# Reading the interface of a minibinder for a YokE-like protein

The target is a YokE-like PH domain-containing protein from Bacillota.

Target sequence: MAKYTKSFQGNYNHFLKYIENEIIQGSMSATIEDRHQSVINNVQCTILVFERYSYIGGNRVSMNVTILGYQDYIELIAITAGGSQATFFKVNTWGEEAFLDKIIDPVEEYIKKNKRR

Starting minibinder sequence: SVKRALKIGSDILEEAKKPDNDKSLSNEETLEKIKRQYIKAAQTLTSLIGIAKKAGDKKAEERLQEMAMQAGKHLKERAKKAVEKIAAEQ

The predicted pose of the binder on its target:
């Protein structure tokens, strides 16, 4: 498994739309496999599950993206999993790290653009 | 271009085939080098396959997919050898 977490200030619905568009437009070369949304005590939660095939790994890799919103605070948690049966040489986690980078770049760019405002 | 993508893919495959014989590196350092190579190759080959797909060049797309699968096999084998050497150092 590989993990990325980021906390920042912004508009939850605006960020959510941005991330979904970036992912769907093929920036991640992935499909949305599942989506869930809920609200508890004014905390908004969106879970997106993405999957892609990795030819170099010869396997499918999934990524769970959880986005929490409270007022103007946003937390993003991206966790990747996949590959063949667990192995000692950990190459499966490398494919997970490569997929994780596809969420990191657009998130960091969003924060950079919106930091100036 | 598709022609440039095939060249880059071929170069990645050839680099994946190279043995790990740098004696200045520990087995742990060798494994980290292979990891960095794998991650970069995965990102680049995914992009190259996309280029061939957008161009509608199915033969190039399939060739790049084959290059990716073969590069993955070589990198996994090199990683497995490094892990076995680390374990033997116990």
């Amino acid at each position: 498994m590989a993990k990325y977490t980021k906390s920042f200030q912004g508009n939850y619905n605006h960020f959510l739309k941005y991330i979904e568009n970036e992912i769907i437009q093929g920036s991640m070369s992935a499909t949305i496999e599942d989506r869930h949304q809920s609200v508890i005590n004014n905390v908004q939660c969106t879970i997106l599950v993405f999957e892609r095939y990795s030819y170099i790994g010869g396997n499918r890799v999934s990524m769970n993206v959880t986005i929490l919103g409270y007022q103007d605070y946003i937390e993003l948690i991206a966790i990747t999993a996949g590959g063949s049966q667990a192995t000692f040489f950990k190459v499966n986690t490398w494919g997970e790290e490569a997929f994780l980078d596809k969420i990191i770049d657009p998130v960091e760019e969003y924060i950079k653009k919106n930091k100036r405002r | 271009s598709v022609k440039r993508a095939l060249k880059i893919g071929s170069d990645i495959l050839e680099e994946a085939k190279k043995p790990d014989n740098d004696k200045s590196l520990s087995n742990e350092e060798t494994l980290e080098k292979i990891k960095r190579q794998y991650i970069k190759a995965a990102q680049t080959l995914t992009s190259l396959i996309g280029i061939a797909k957008k161009a509608g060049d199915k033969k190039a797309e399939e060739r790049l997919q084959e290059m990716a699968m073969q590069a993955g096999k070589h990198l996994k084998e090199r990683a497995k050898k490094a892990v076995e050497k680390i374990a033997a150092e116990q």

All structures and binding effects described here are computed predictions; none has been measured.

## Around target W94, I56 and Y55

Candidate 1. True or false: L31A/Y38E/L75M strengthens predicted binding over the template, the best design so far, which is initially the starting sequence.

Result: False; predicted binding is far weaker. In the template, binder L31 and Y38 on helix 2 rest against target W94, and Y38 also meets target I56 and V91. Binder L75, on helix 3, only grazes I56. The candidate has no reliable bound structure. Shrinking one side chain and putting a charge against this hydrophobic patch could both hurt, but their effects cannot be separated.

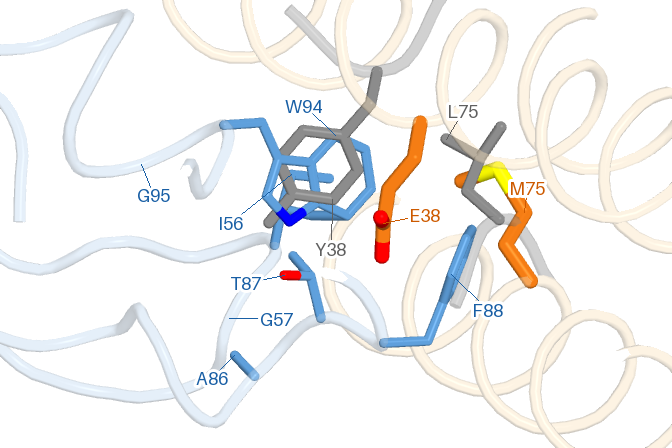
Binder Y38E and L75M near target I56 and W94, with old side chains gray, new ones orange and target residues blue. Each close-up shows one of several predicted models, with close polar atoms joined by dashes; the description keeps to bonds found in a majority of the models.

Candidate 2. Would A68Y be a gain or a loss for binding?

Result: A large predicted loss. Binder A68, on helix 3, sits against target Y55, and with tyrosine there the binder cannot be confidently placed. The likely reason is crowding: a methyl group leaves room for the target's ring, whereas a second ring may not.

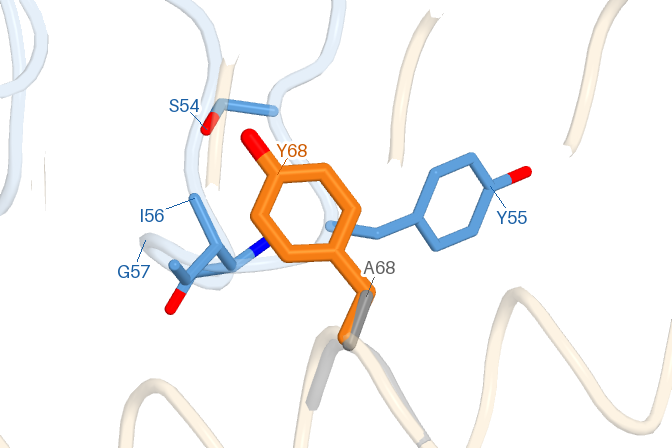
Binder A68Y, overlaid on the template's pose, beside target Y55 and I56.

Candidate 3. If I39W/A68E were adopted, would it be worth keeping?

Result: No, modelled binding declines sharply. Binder I39, on helix 2, normally contacts target E97 and A98, while binder A68 meets target Y55. No dependable complex emerges after mutation. Both replacements are larger, so poor fit is plausible at either site.

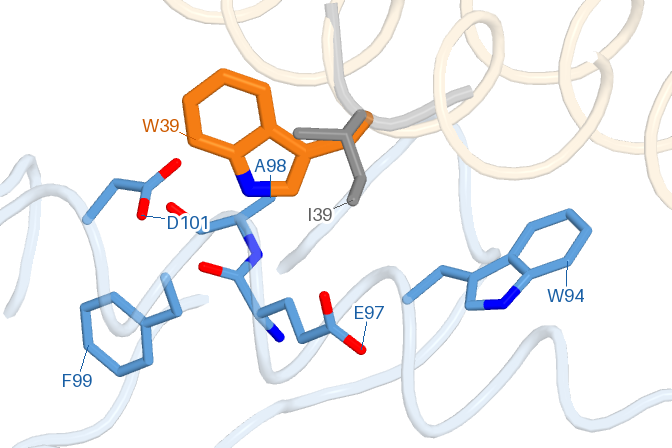
Binder I39W, overlaid on the template's pose, near target E97 and A98.

Candidate 4. Which direction does binding move with Y38L/Q65E/A68S?

Result: Steeply downward, in the prediction. The mutations remove binder Y38's ring from the hydrophobic patch and alter binder Q65 and A68, both on helix 3 against target Y55, to which Q65 hydrogen-bonds. The new arrangement is uncertain, and no single mutation can be blamed.

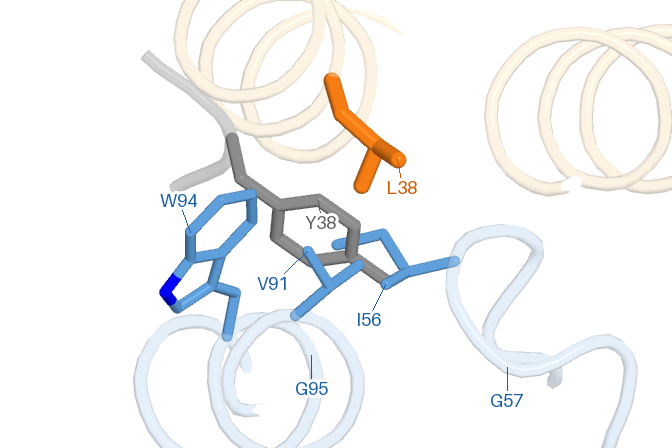
Binder Y38L among target I56, V91 and W94.

Candidate 5. Is K80M/V83I an improvement or a regression over the template?

Result: Neither; it is predicted to perform on par. On helix 3, binder K80 touches target F89, whereas M80 finds no stable partner. Binder V83 touches target F88, and I83 shifts to F89. These particular contacts appear exchangeable, and the template stays.

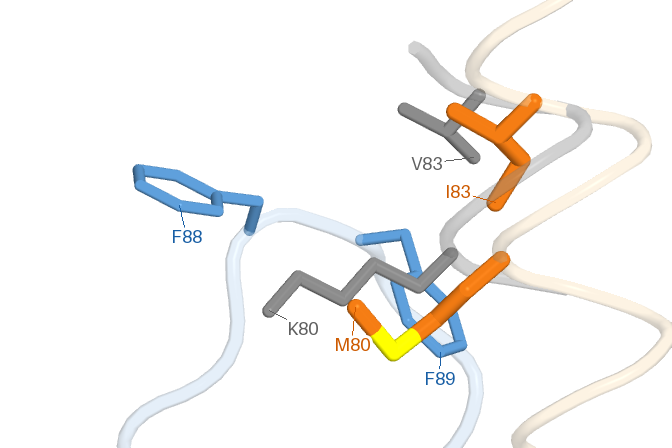
Binder K80M and V83I beside target F88 and F89.

Candidate 6. Is there any binding benefit from Y38I/V83F?

Result: None. It is a severe predicted liability, leaving no trustworthy pose. The template's Y38 spans target I56, V91 and W94, and its V83 meets target F88. Glutamate, leucine and isoleucine at binder position 38 all accompany large losses, suggesting that the broad aromatic ring matters, though each comes with other mutations.

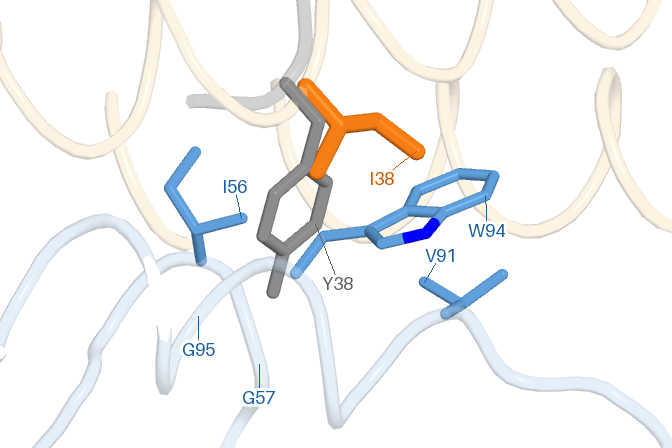
Binder Y38I near target I56, V91 and W94.

Candidate 7. True or false: K35M/A42F/Q65L strengthens binding.

Result: False; computed binding gets much weaker. On helix 2, binder K35 lies along target W94 and forms a salt bridge with target E97, while binder A42 touches target I56. Methionine lacks the charge, phenylalanine needs more room, and leucine cannot reproduce binder Q65's hydrogen bond to target Y55. Without a credible complex, any of these could be responsible.

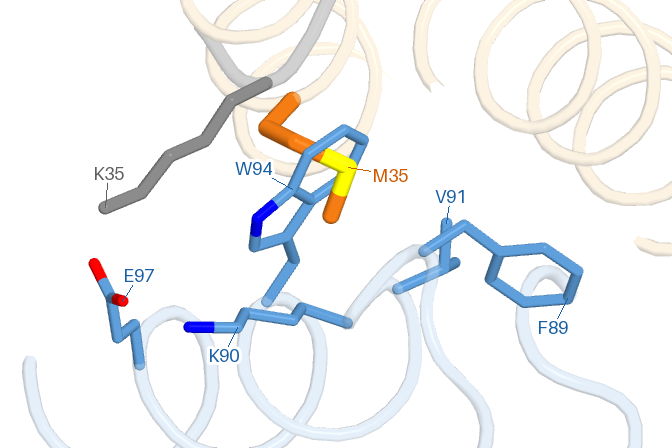
Binder K35M, overlaid on the template's pose, near target W94 and E97.

## Target Y55 and the polar surface at S29 and R52

Candidate 8. Would Q65K be a gain or a loss for binding?

Result: A predicted gain, and Q65K enters the template. Both glutamine and lysine lie against target Y55 and hydrogen-bond to it, so the contacts alone do not explain the difference. Lysine's longer, flexible chain and positive tip may suit the aromatic ring better.

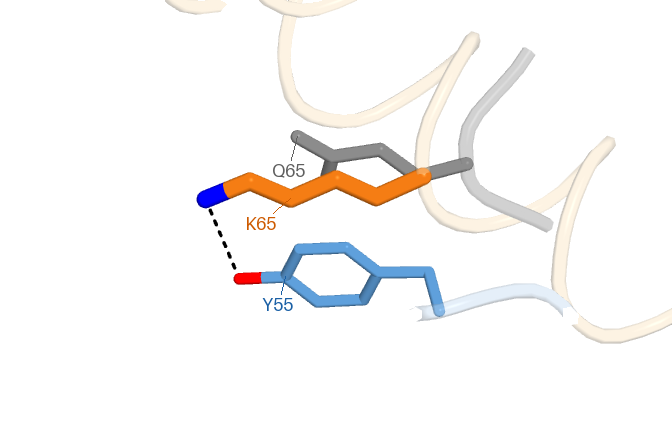
Binder Q65K beside target Y55.

Candidate 9. Would G50Y/L75K be worth keeping for binding purposes?

Result: Not especially; expected binding barely changes, and neither mutation is kept. On helix 2, binder G50 skims target M28, and Y50 only skims target G26 and S29. Binder position 75 loses its faint touch on target I56. Both sites seem peripheral.

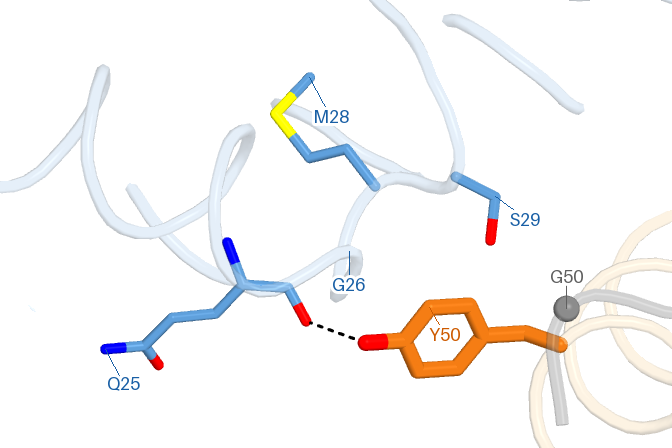
Binder G50Y near target G26, M28 and S29.

Candidate 10. Which way does binding move with T46E/K80Q?

Result: Nowhere; the prediction stays flat. Binder position 46, on helix 2, trades contact with target R52 for a hydrogen bond to target S29. Binder position 80 now touches target F88 as either lysine or glutamine. A new hydrogen bond need not bring a net gain, and the template stands.

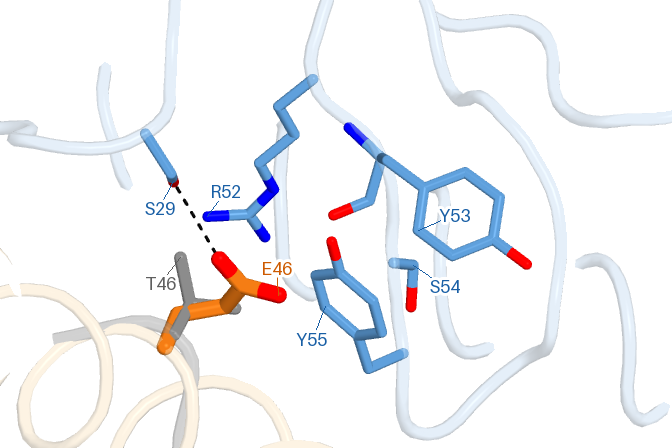
Binder T46E near target S29 and R52.

Candidate 11. Is S47N/K65R an improvement or a regression?

Result: A predicted regression. On helix 2, binder N47 hydrogen-bonds to target K102 where serine has no lasting partner. Binder R65 keeps lysine's packing and hydrogen bond with target Y55, and binder V83 gains contact with target F89. These contacts leave the decline unexplained.

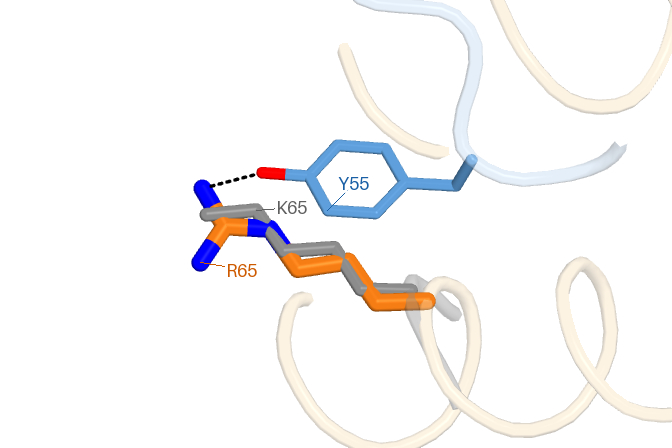
Binder K65R beside target Y55.

Candidate 12. Does Q43N/T46E/M69K offer any binding benefit?

Result: Yes, a predicted benefit, and all three mutations join the template. On helix 2, binder Q43 touches target A98 and hydrogen-bonds to target D101. The shorter N43 instead hydrogen-bonds to target R52 and the A98 backbone, nestling against A98 and K102. Binder E46 again swaps target R52 for S29, and binder K69 meets target Y55 as methionine does. Asparagine's close polar fit is an attractive explanation, but it is not tested alone.

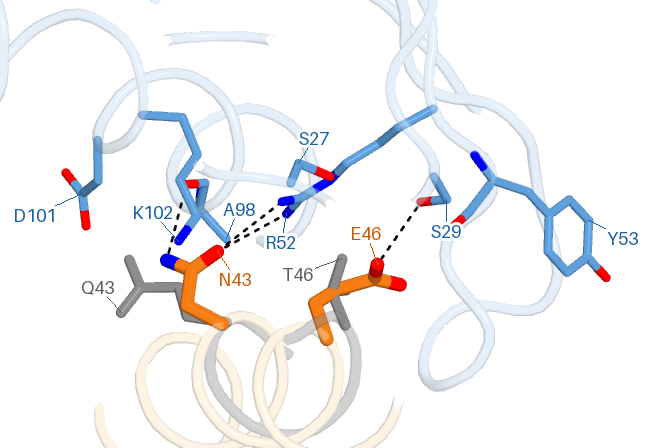
Binder Q43N and T46E among target S29, R52, A98 and K102.

Candidate 13. True or false: K69I strengthens binding.

Result: False; modelled binding is essentially unchanged, so lysine stays. Binder K69, on helix 3, leans on target Y55, while the shorter, branched isoleucine scarcely reaches it. This contact apparently contributes little.

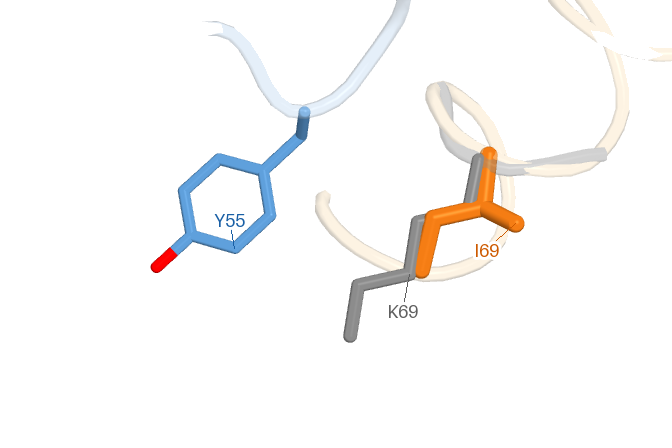
Binder K69I beside target Y55.

Candidate 14. Would K53E/K65F be a gain or a loss?

Result: A computed loss. Binder F65 still presses against target Y55 but lacks lysine's hydrogen bond. On helix 2, binder E53 meets target M28 more firmly than lysine does, and binder E46 gains contacts with target S27 and Y55 and a salt bridge to target R52. The missing polar tip at position 65 may outweigh these additions, although the charge reversal at 53 could also cost something.

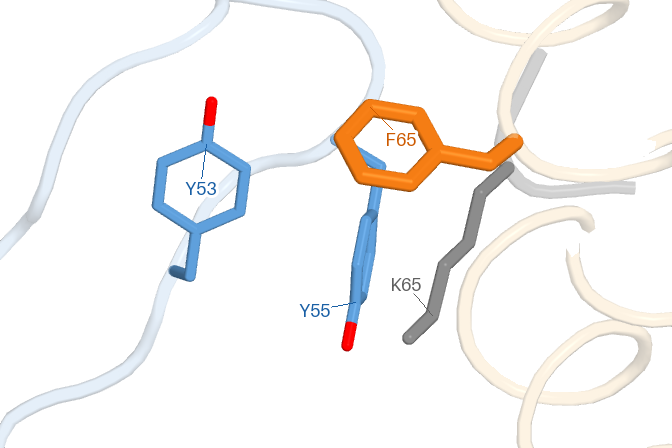
Binder K65F near target Y53 and Y55.

## The middle of binder helix 2 and the end of helix 3

Candidate 15. If E46T/V83D were adopted, would it be worth keeping?

Result: Yes, predicted binding improves, and this becomes the template. Restoring binder T46 gives up the hydrogen bond to target S29, leaving light touches on target S29, R52 and Y53. Binder V83 has no stable partner by this stage, whereas D83 forms a salt bridge with target K90. That charge pairing plausibly helps, but the two mutations are not separated.

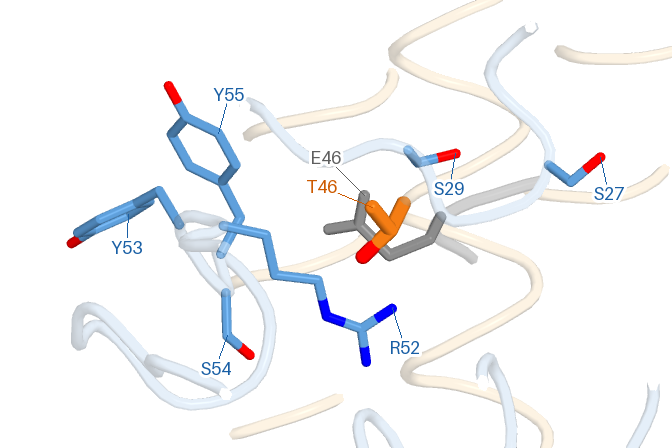
Binder E46T near target S29, R52 and Y53.

Candidate 16. Which direction does binding move with A42M?

Result: Downward, as modelled. Binder A42 lightly brushes target R52, I56 and A98. Methionine presses on target S54, I56 and G95, but binder I34 loses contact with target W94. The added bulk probably nudges helix 2 out of its seat.

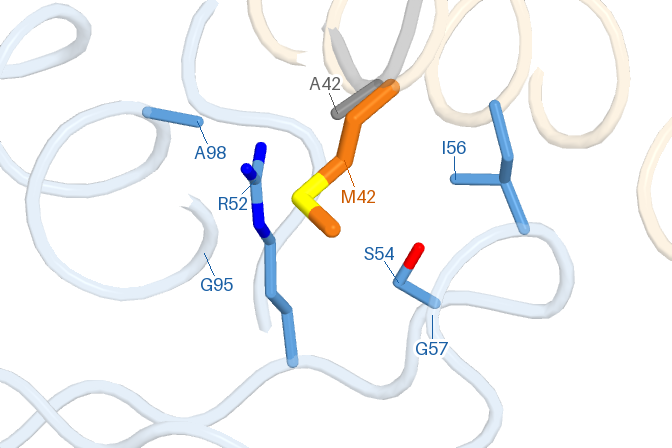
Binder A42M among target S54, I56 and G95.

Candidate 17. Is N43G/D83E an improvement or a regression?

Result: A large predicted regression. Glycine loses binder N43's hydrogen bonds to target R52 and A98, retaining only a trace of contact with target K102. Binder E83, despite keeping the charge, rests on target F89 instead of pairing with target K90, and binder K80 also settles on F89. Either lost interaction, or glycine's tendency to destabilize helices, could contribute.

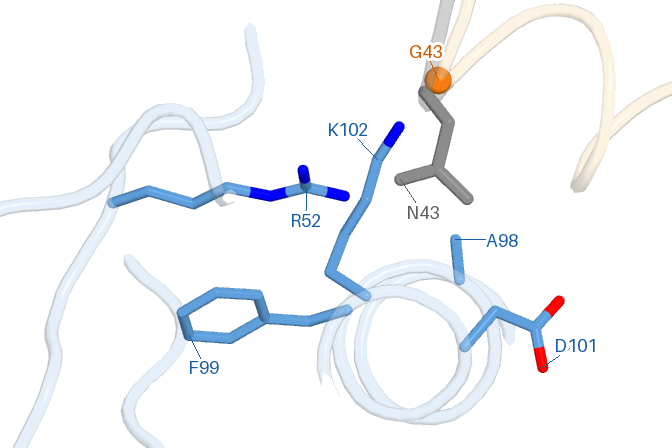
Binder N43G near target R52, A98 and K102.

## The whole interface

Candidate 15 is the best overall, carrying Q43N/Q65K/M69K/V83D relative to the start. It is predicted to bind far better than the starting design, with a confidently modelled interface.

Final sequence: SVKRALKIGSDILEEAKKPDNDKSLSNEETLEKIKRQYIKAANTLTSLIGIAKKAGDKKAEERLKEMAKQAGKHLKERAKKADEKIAAEQ

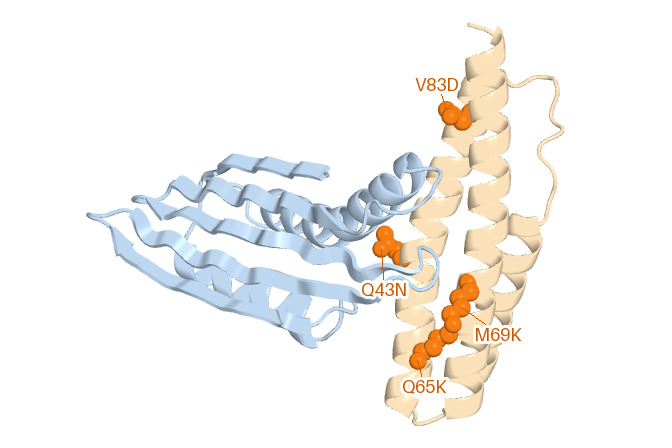
The final complex, with the target pale blue, the binder pale orange and side chains that differ from the start as orange spheres.

The predictions favor a hydrophobic cradle for target W94, built from binder L31, I34, Y38 and A79, with the aromatic Y38 also covering target I56 and V91. Binder K35 adds packing and a salt bridge to target E97, binder I39 meets target A98, and binder K76 hydrogen-bonds to the backbone of target G57.

Around target Y55, they favor a small residue at binder position 68 and a lysine at 65 that both packs and hydrogen-bonds, with binder I49 alongside. Binder position 69 is more tolerant. The preferred polar partners, though never tested singly, are binder N43 for target R52 and the A98 backbone, and binder D83 for target K90.

The predictions argue against bulk at binder positions 42 and 68. Less directly, because the evidence comes from combined mutations, they also discourage replacing Y38 or N43, putting arginine or phenylalanine at 65, and lengthening D83 to glutamate.